# Tuning a minibinder against a UPF0102 protein

The target is the UPF0102 protein SAMN06273572_101773 from Rhodobacterales, or possibly one domain of it. The site spans a helix, a loop leading into a strand, and the C-terminal tail.

Target sequence: MSQNPRQLDFLPELTAPTDSASHAHAARPPAKSARQRRGAIAYETGHLAEEAALQAYLARGARLLHQRYRVREGEIDLIFWLNEQIVFCEVKSRRTIDEAAHSITPRQWQRLERAANRYMMENNVGATTDMRFDAVLMDRTGQMQVVENAHLFLR

Starting 86-residue minibinder: MKLSDYFPGSEVLSTEKIEQVGDLELRTARVKNDKGKIFLVAYAKNLKDGSLGPFLLPNQIEDTPENREIFEEKVEKKVKEIKAQQ

Predicted structure:
Amino acid sequence: MSQNPRQLDFLPELTAPTDSASHAHAARPPAKSARQRRGAIAYETGHLAEEAALQAYLARGARLLHQRYRVREGEIDLIFWLNEQIVFCEVKSRRTIDEAAHSITPRQWQRLERAANRYMMENNVGATTDMRFDAVLMDRTGQMQVVENAHLFLR
Amino acid sequence: MKLSDYFPGSEVLSTEKIEQVGDLELRTARVKNDKGKIFLVAYAKNLKDGSLGPFLLPNQIEDTPENREIFEEKVEKKVKEIKAQQ
């Protein structure tokens, strides 16, 4: 599968005409419980946790831009386009949600930020494109918690 | 870790405090890259442990008069988002 930056070149231009100022619809269904249930079985591998996170974002209307982006500066597990933002996502699977939350160190956040900066430069992301860093936390039963703007709130 | 660690080969020309939100000190900076271009950066300093990052906006905003106006608008919007998530 090609995760070619060509898709990204179209996305920044699309953000200008579709501001999301038009809606106050806050009531949306929760993440798919059936998918979460499928992920609950003794879930410990980074691959399975990453796949569950991917499906959760796709169910929210996200478009996958890149998976396992690796550069000298660092690595990013998943990169999405969602709600007119680029979302850089880190997935952590531990025994408990709390352990996963505490496993992302300030140094890891800094590496994620450097890798994100390189991603945006390499893919000609427009200067006014919004971005954020999310964390997906999973425990060994497959229970999942998504933390938006986690680089601000999980430090 | 210093702000320059996020921009290898670059020089930090100036920094400025915008506002403090809880334990986050929100700041801007002007950074000159190895090709001589100057970019505007908005970031946070965590006052609990002194660490730097996270970035508040994409780091591709070249310092031009037009872009300064856009940058200030985006910074104000992001600061409001951060306050709302407190």

Nothing here has been assayed: all structures and effects on binding are model predictions. Each round modifies the best design so far, called the reference.

## Round 1: Q60F

Binder Gln60, in a loop, grazes target Ala127. I'd call Q60F a predicted loser for binding. The variant cannot be placed reliably on the target, so contacts offer no explanation.

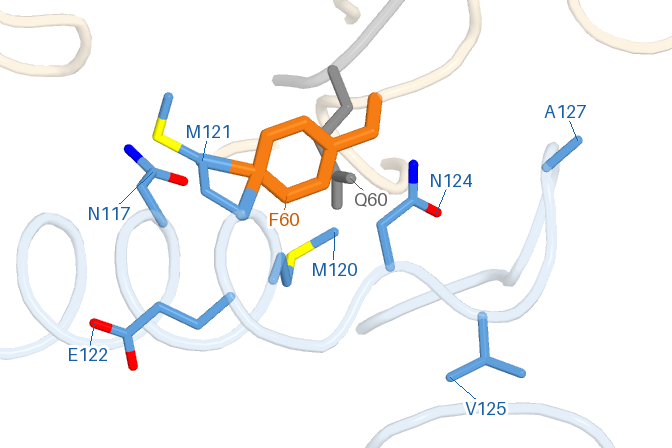
Q60F near target Asn117, Met120 and Ala127, with the old side chain gray, the new one orange and target residues blue. Throughout, dashed lines are the polar contacts of just the one model drawn; the discussion ignores those that don't recur across predictions.

## Round 2: Q85H

Gln85, on the binder's helix, hydrogen-bonds to target Asn149 and rests against it and Phe153. Carrying Q85H, the binder is about unchanged in predicted binding, so the reference stays. Histidine keeps only the Phe153 contact. A new hydrogen bond from binder Asn59 to the backbone of target Thr129 may offset the loss.

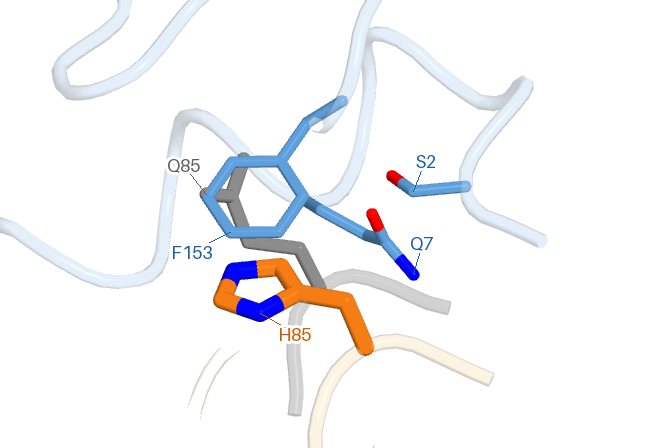
Q85H with target Ser2, Gln7 and Phe153, the old binder overlaid on the new pose.

## Round 3: N46F

Binder Asn46, on a strand, only brushes target Arg155. The computed binding call for N46F is improved, making this the reference. Phe46 lies against target Leu152 and Arg155, probably supplying a broad nonpolar face that asparagine lacks. The pose shifts: binder Asp49 gains a salt bridge to Arg155, while binder Lys74 and Lys77 lose theirs to target Asp130.

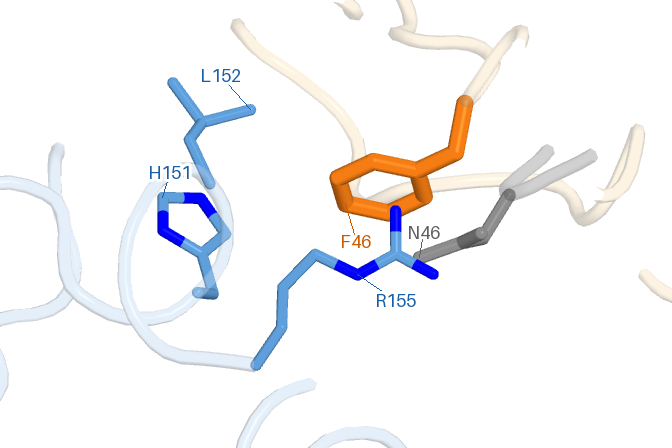
N46F with target His151, Leu152 and Arg155.

## Round 4: Q85L

Binder Gln85 now hydrogen-bonds to target Asn149 and the Glu148 backbone, and touches Phe153. Under Q85L, the interface is expected to weaken. Leucine touches Asn149 and Phe153, but its side chain cannot hydrogen-bond. Since histidine is tolerated in round 2, this position may prefer polarity without needing one particular bond.

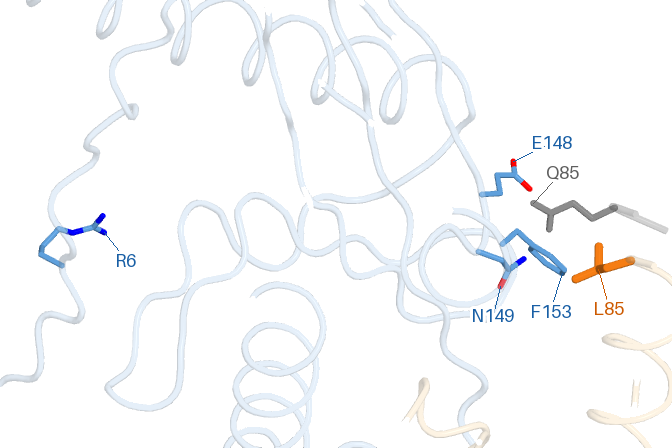
Q85L with target Arg6, Glu148, Asn149 and Phe153.

## Round 5: P58H

Binder loop residue Pro58 sits against target Met120, Ala127, Thr129 and Met131. I'd call P58H a predicted winner, and it is carried forward. Histidine only skims Met120, Ala127 and Met131, but binder Lys74 and Lys77 regain their salt bridges to target Asp130. Perhaps removing proline's backbone constraint lets the binder settle better.

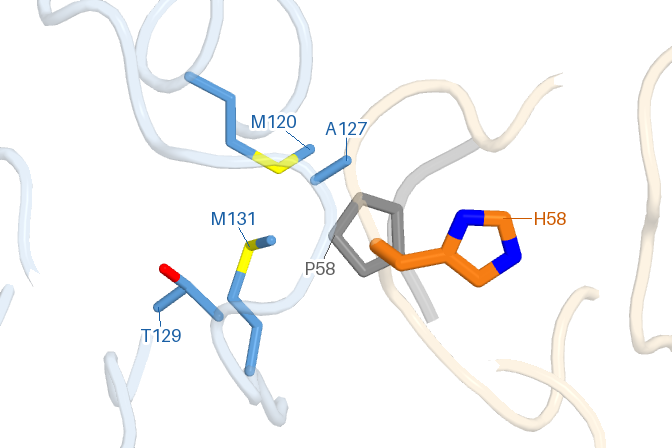
P58H with target Met120, Ala127, Thr129 and Met131.

## Round 6: K78R

Lys78, on the binder's helix, hydrogen-bonds to target Asn149. Carrying K78R, the binder is impaired in predicted binding relative to the reference. Arginine keeps both the charge and that bond, so the contacts leave the drop unexplained.

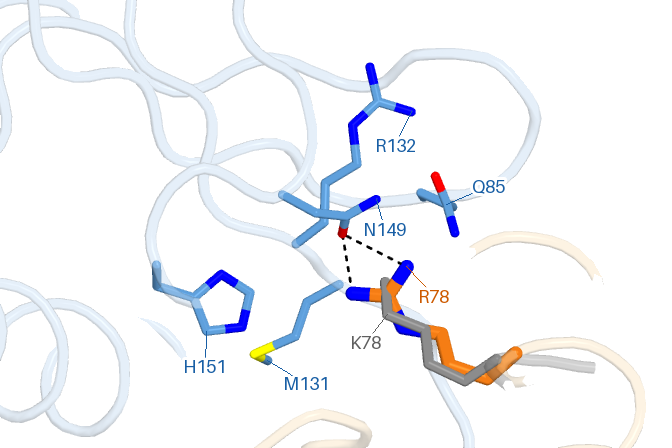
K78R with target Met131, Arg132, Asn149 and His151.

## Round 7: L52D

Binder Leu52, on a strand, lightly touches target Arg155. For L52D, the call is weaker predicted binding. Aspartate finds no lasting partner, not even that arginine. Binder His58 gains contacts, but binder Phe46 loses target Leu152, which may be the greater cost.

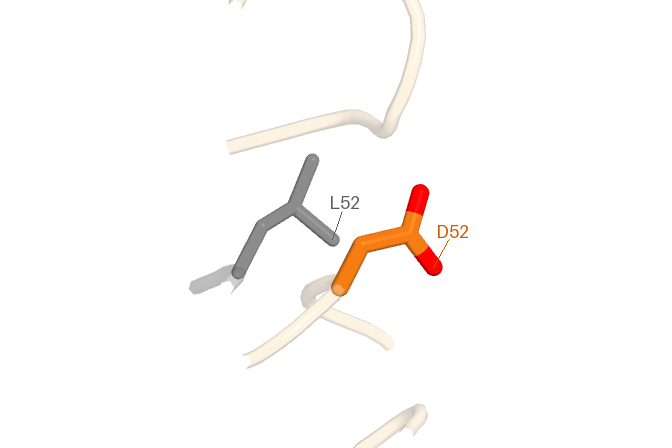
L52D, with no target residue close enough to draw.

## Round 8: F55M

Binder loop residue Phe55 leans on target Leu152. Under F55M, the modelled interface becomes far stronger, giving a new reference. In a shifted pose, Met55 contacts target Glu113, Ala116, Asn117 and Met131, and its backbone hydrogen-bonds to Glu113. Binder Leu56 also pairs backbones with Met131. The flexible methionine probably fits between the target's helix and strand better than a rigid ring, outweighing the renewed loss of salt bridges to target Asp130.

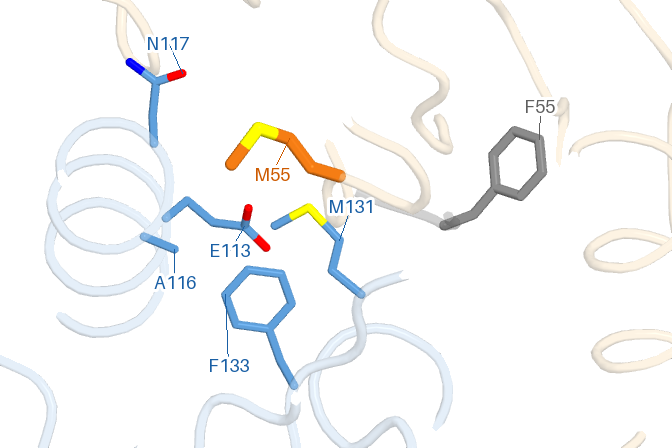
F55M with target Glu113, Ala116, Asn117, Met131 and Phe133, the old binder overlaid on the new pose.

## Round 9: F46L

Binder Phe46 covers target Leu152 and Arg155. I'd call F46L a heavy loser in predicted binding. Leucine reaches only Arg155, and both binder Asp49's salt bridge and binder Leu56's backbone pairing disappear. With asparagine also inferior here, the ring's size and flatness seem to matter.

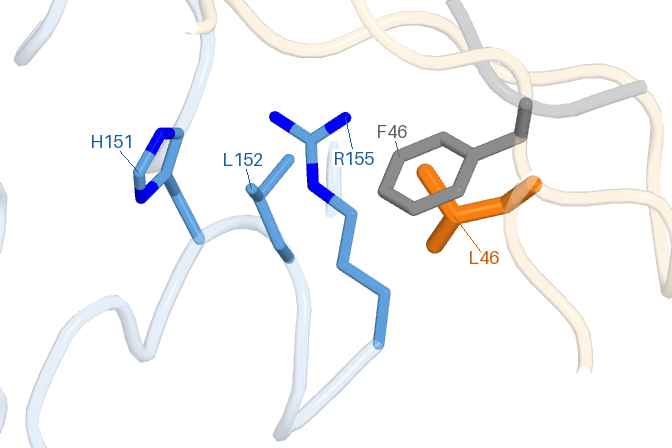
F46L with target His151, Leu152 and Arg155.

## Round 10: D49Y+E81K+Q85M

Binder loop residue Asp49 forms a salt bridge with target Arg155. On the binder's helix, Glu81 hydrogen-bonds to the target's own Gln85 and sits near its like-charged Asp130, while binder Gln85 bonds to target Glu148 and Asn149. Carrying D49Y+E81K+Q85M, the binder is predicted to be severely impaired. No dependable pose emerges. Losing several polar contacts could explain this, but no single substitution can be blamed.

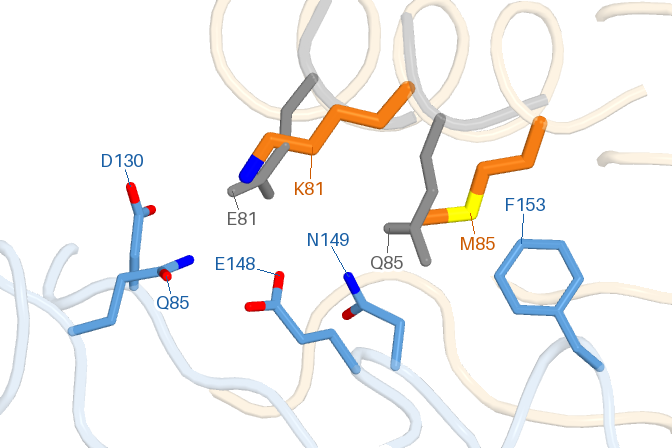
Q85M and E81K with target Gln85, Asp130, Glu148, Asn149 and Phe153.

## Round 11: H58Q+Q60M+Q85T

Binder His58 hydrogen-bonds to target Asn117 and Thr129, binder Gln60 to target Met120, Asn124 and Ala127, and binder Gln85 to target Glu148 and Asn149. The computed binding call for H58Q+Q60M+Q85T is greatly weakened. The pose is too uncertain to read new contacts, and this round cannot separate the substitutions' effects.

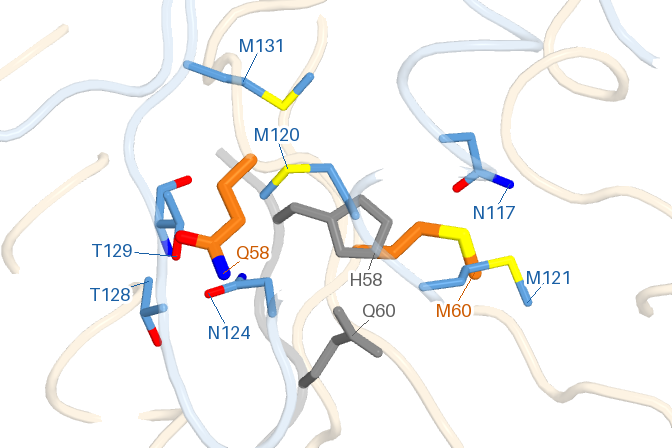
H58Q and Q60M with target Asn117, Met120, Asn124 and Thr129, the variant overlaid on the earlier pose.

## Round 12: L57F

Binder loop residue Leu57 rests on target Asp130. Under L57F, the interface is predicted to become far weaker. Phe57 meets target Met131 instead, the pose shifts, and binder Met1, Tyr6 and Leu24 lose target Gln110, Glu113 and Leu152, respectively. The larger ring may lever the binder out of position.

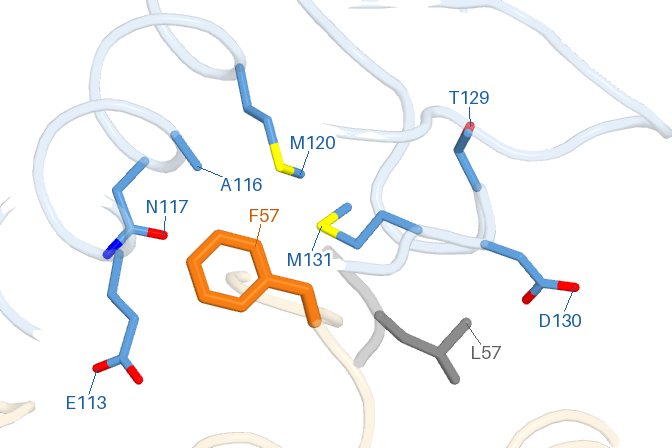
L57F with target Glu113, Asn117, Asp130 and Met131.

## Round 13: Q60M

Binder Gln60 hydrogen-bonds to the target backbone at Met120, Asn124 and Ala127, and touches target Met121. I'd call Q60M a loser by a wide predicted margin. Methionine holds no stable target contact, suggesting that glutamine's amide anchors this loop. That fits Q60F, and could be enough to explain round 11.

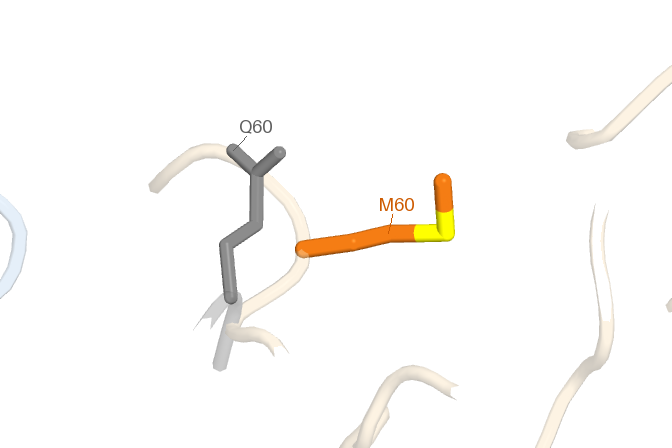
Q60M, the old binder overlaid on the new pose, with no target residue close enough to draw.

## Round 14: G53Y

Binder Gly53, on a strand, is just within reach of target Glu113 and His151. Carrying G53Y, the binder is expected to bind far more weakly. Tyrosine hydrogen-bonds to and lies along target Arg155, but in the shifted pose binder Leu24 and Pro54 lose target Leu152, and Pro54 loses target Phe133. The added bulk probably disrupts this nonpolar packing.

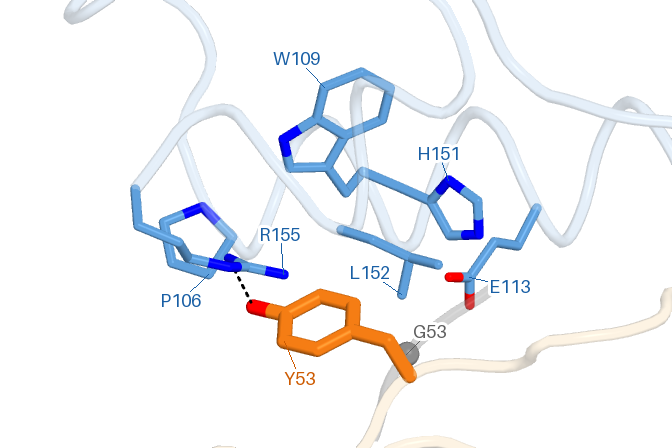
G53Y with target Glu113, His151, Leu152 and Arg155.

## Round 15: D5A

Binder loop residue Asp5 makes glancing contact with target Gln110 and Arg114. For D5A, the call is much weaker predicted binding. Alanine has no persistent target contact, and binder Met55 and Leu56 lose their hold on target Met131. Lost attraction to Arg114 may contribute, though so light a contact hardly explains so large an effect.

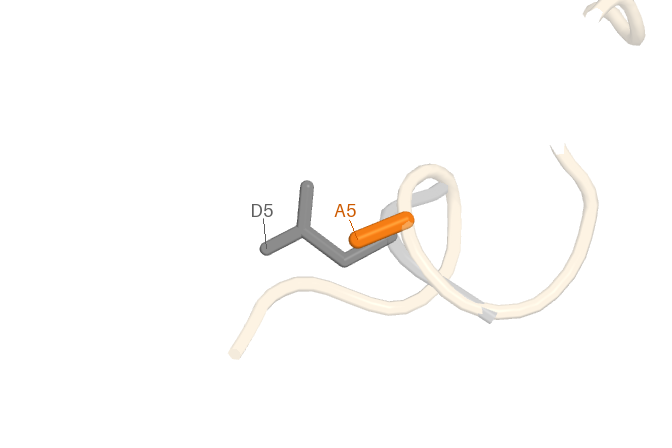
D5A, the old binder overlaid on the new pose, with no target residue close enough to draw.

## Round 16: G53T+I61M+I82L

Binder Gly53 grazes target Glu113 and His151, binder loop residue Ile61 touches target Gly126 and Ala127, and binder helix residue Ile82 meets target Leu152. Under G53T+I61M+I82L, the modelled interface becomes stronger, and all three are kept.

Thr53 hydrogen-bonds to target Glu113, Met61 lies against target Ala127 and Thr128, and Leu82 reaches target Asn149, Leu152 and Phe153. As the pose shifts, binder Lys48 bonds to the backbone of target Arg155, while binder Asp49 loses its salt bridge. Threonine may be small enough to fit where tyrosine is not, but the credit belongs to the set.

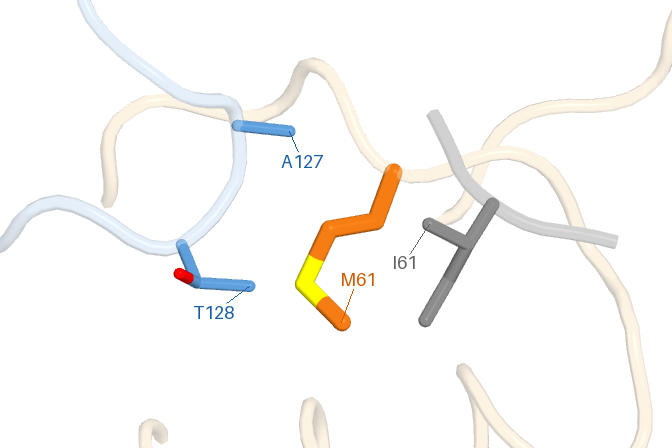
I61M with target Ala127 and Thr128, the old binder overlaid on the new pose.

## What this target wants from a binder

The best design carries N46F+G53T+F55M+P58H+I61M+I82L. Its interface is confidently modelled, and its predicted binding is far better than the starting design's.

Final sequence: MKLSDYFPGSEVLSTEKIEQVGDLELRTARVKNDKGKIFLVAYAKFLKDGSLTPMLLHNQMEDTPENREIFEEKVEKKVKELKAQQ

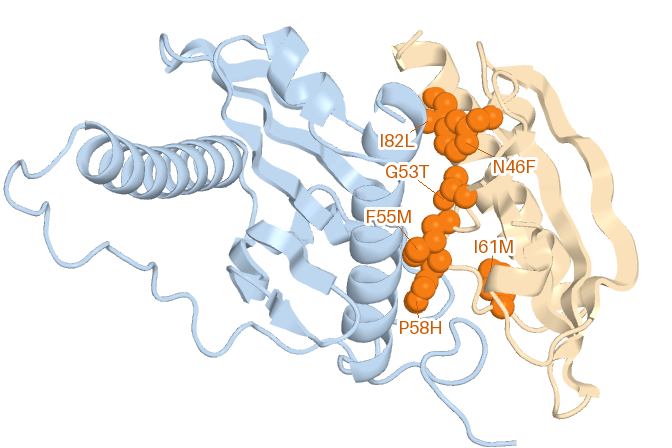
The final complex, with the target pale blue, the binder pale orange and side chains that differ from the start as orange spheres.

The predictions favor nonpolar cover for two target patches. At the tail, an aromatic ring at binder position 46 spans target Leu152 and Arg155, while binder Leu24 and Leu82 cover target Leu152 and Phe153. Beside target Glu113, Met131 and Phe133, flexible methionine at binder position 55 does far better than phenylalanine.

Around these patches, the predictions favor polar binder residues: histidine over proline at 58, glutamine at 60, aspartate at 5, lysine over arginine at 78, and glutamine or possibly histidine at 85. Binder Lys74 and Lys77 pair with target Asp130, although designs can improve while losing those bridges.

On the binder, the predictions argue against large rings at 53 or 57, shrinking Phe46, aspartate at 52, and hydrophobic replacements for Gln60 or Gln85.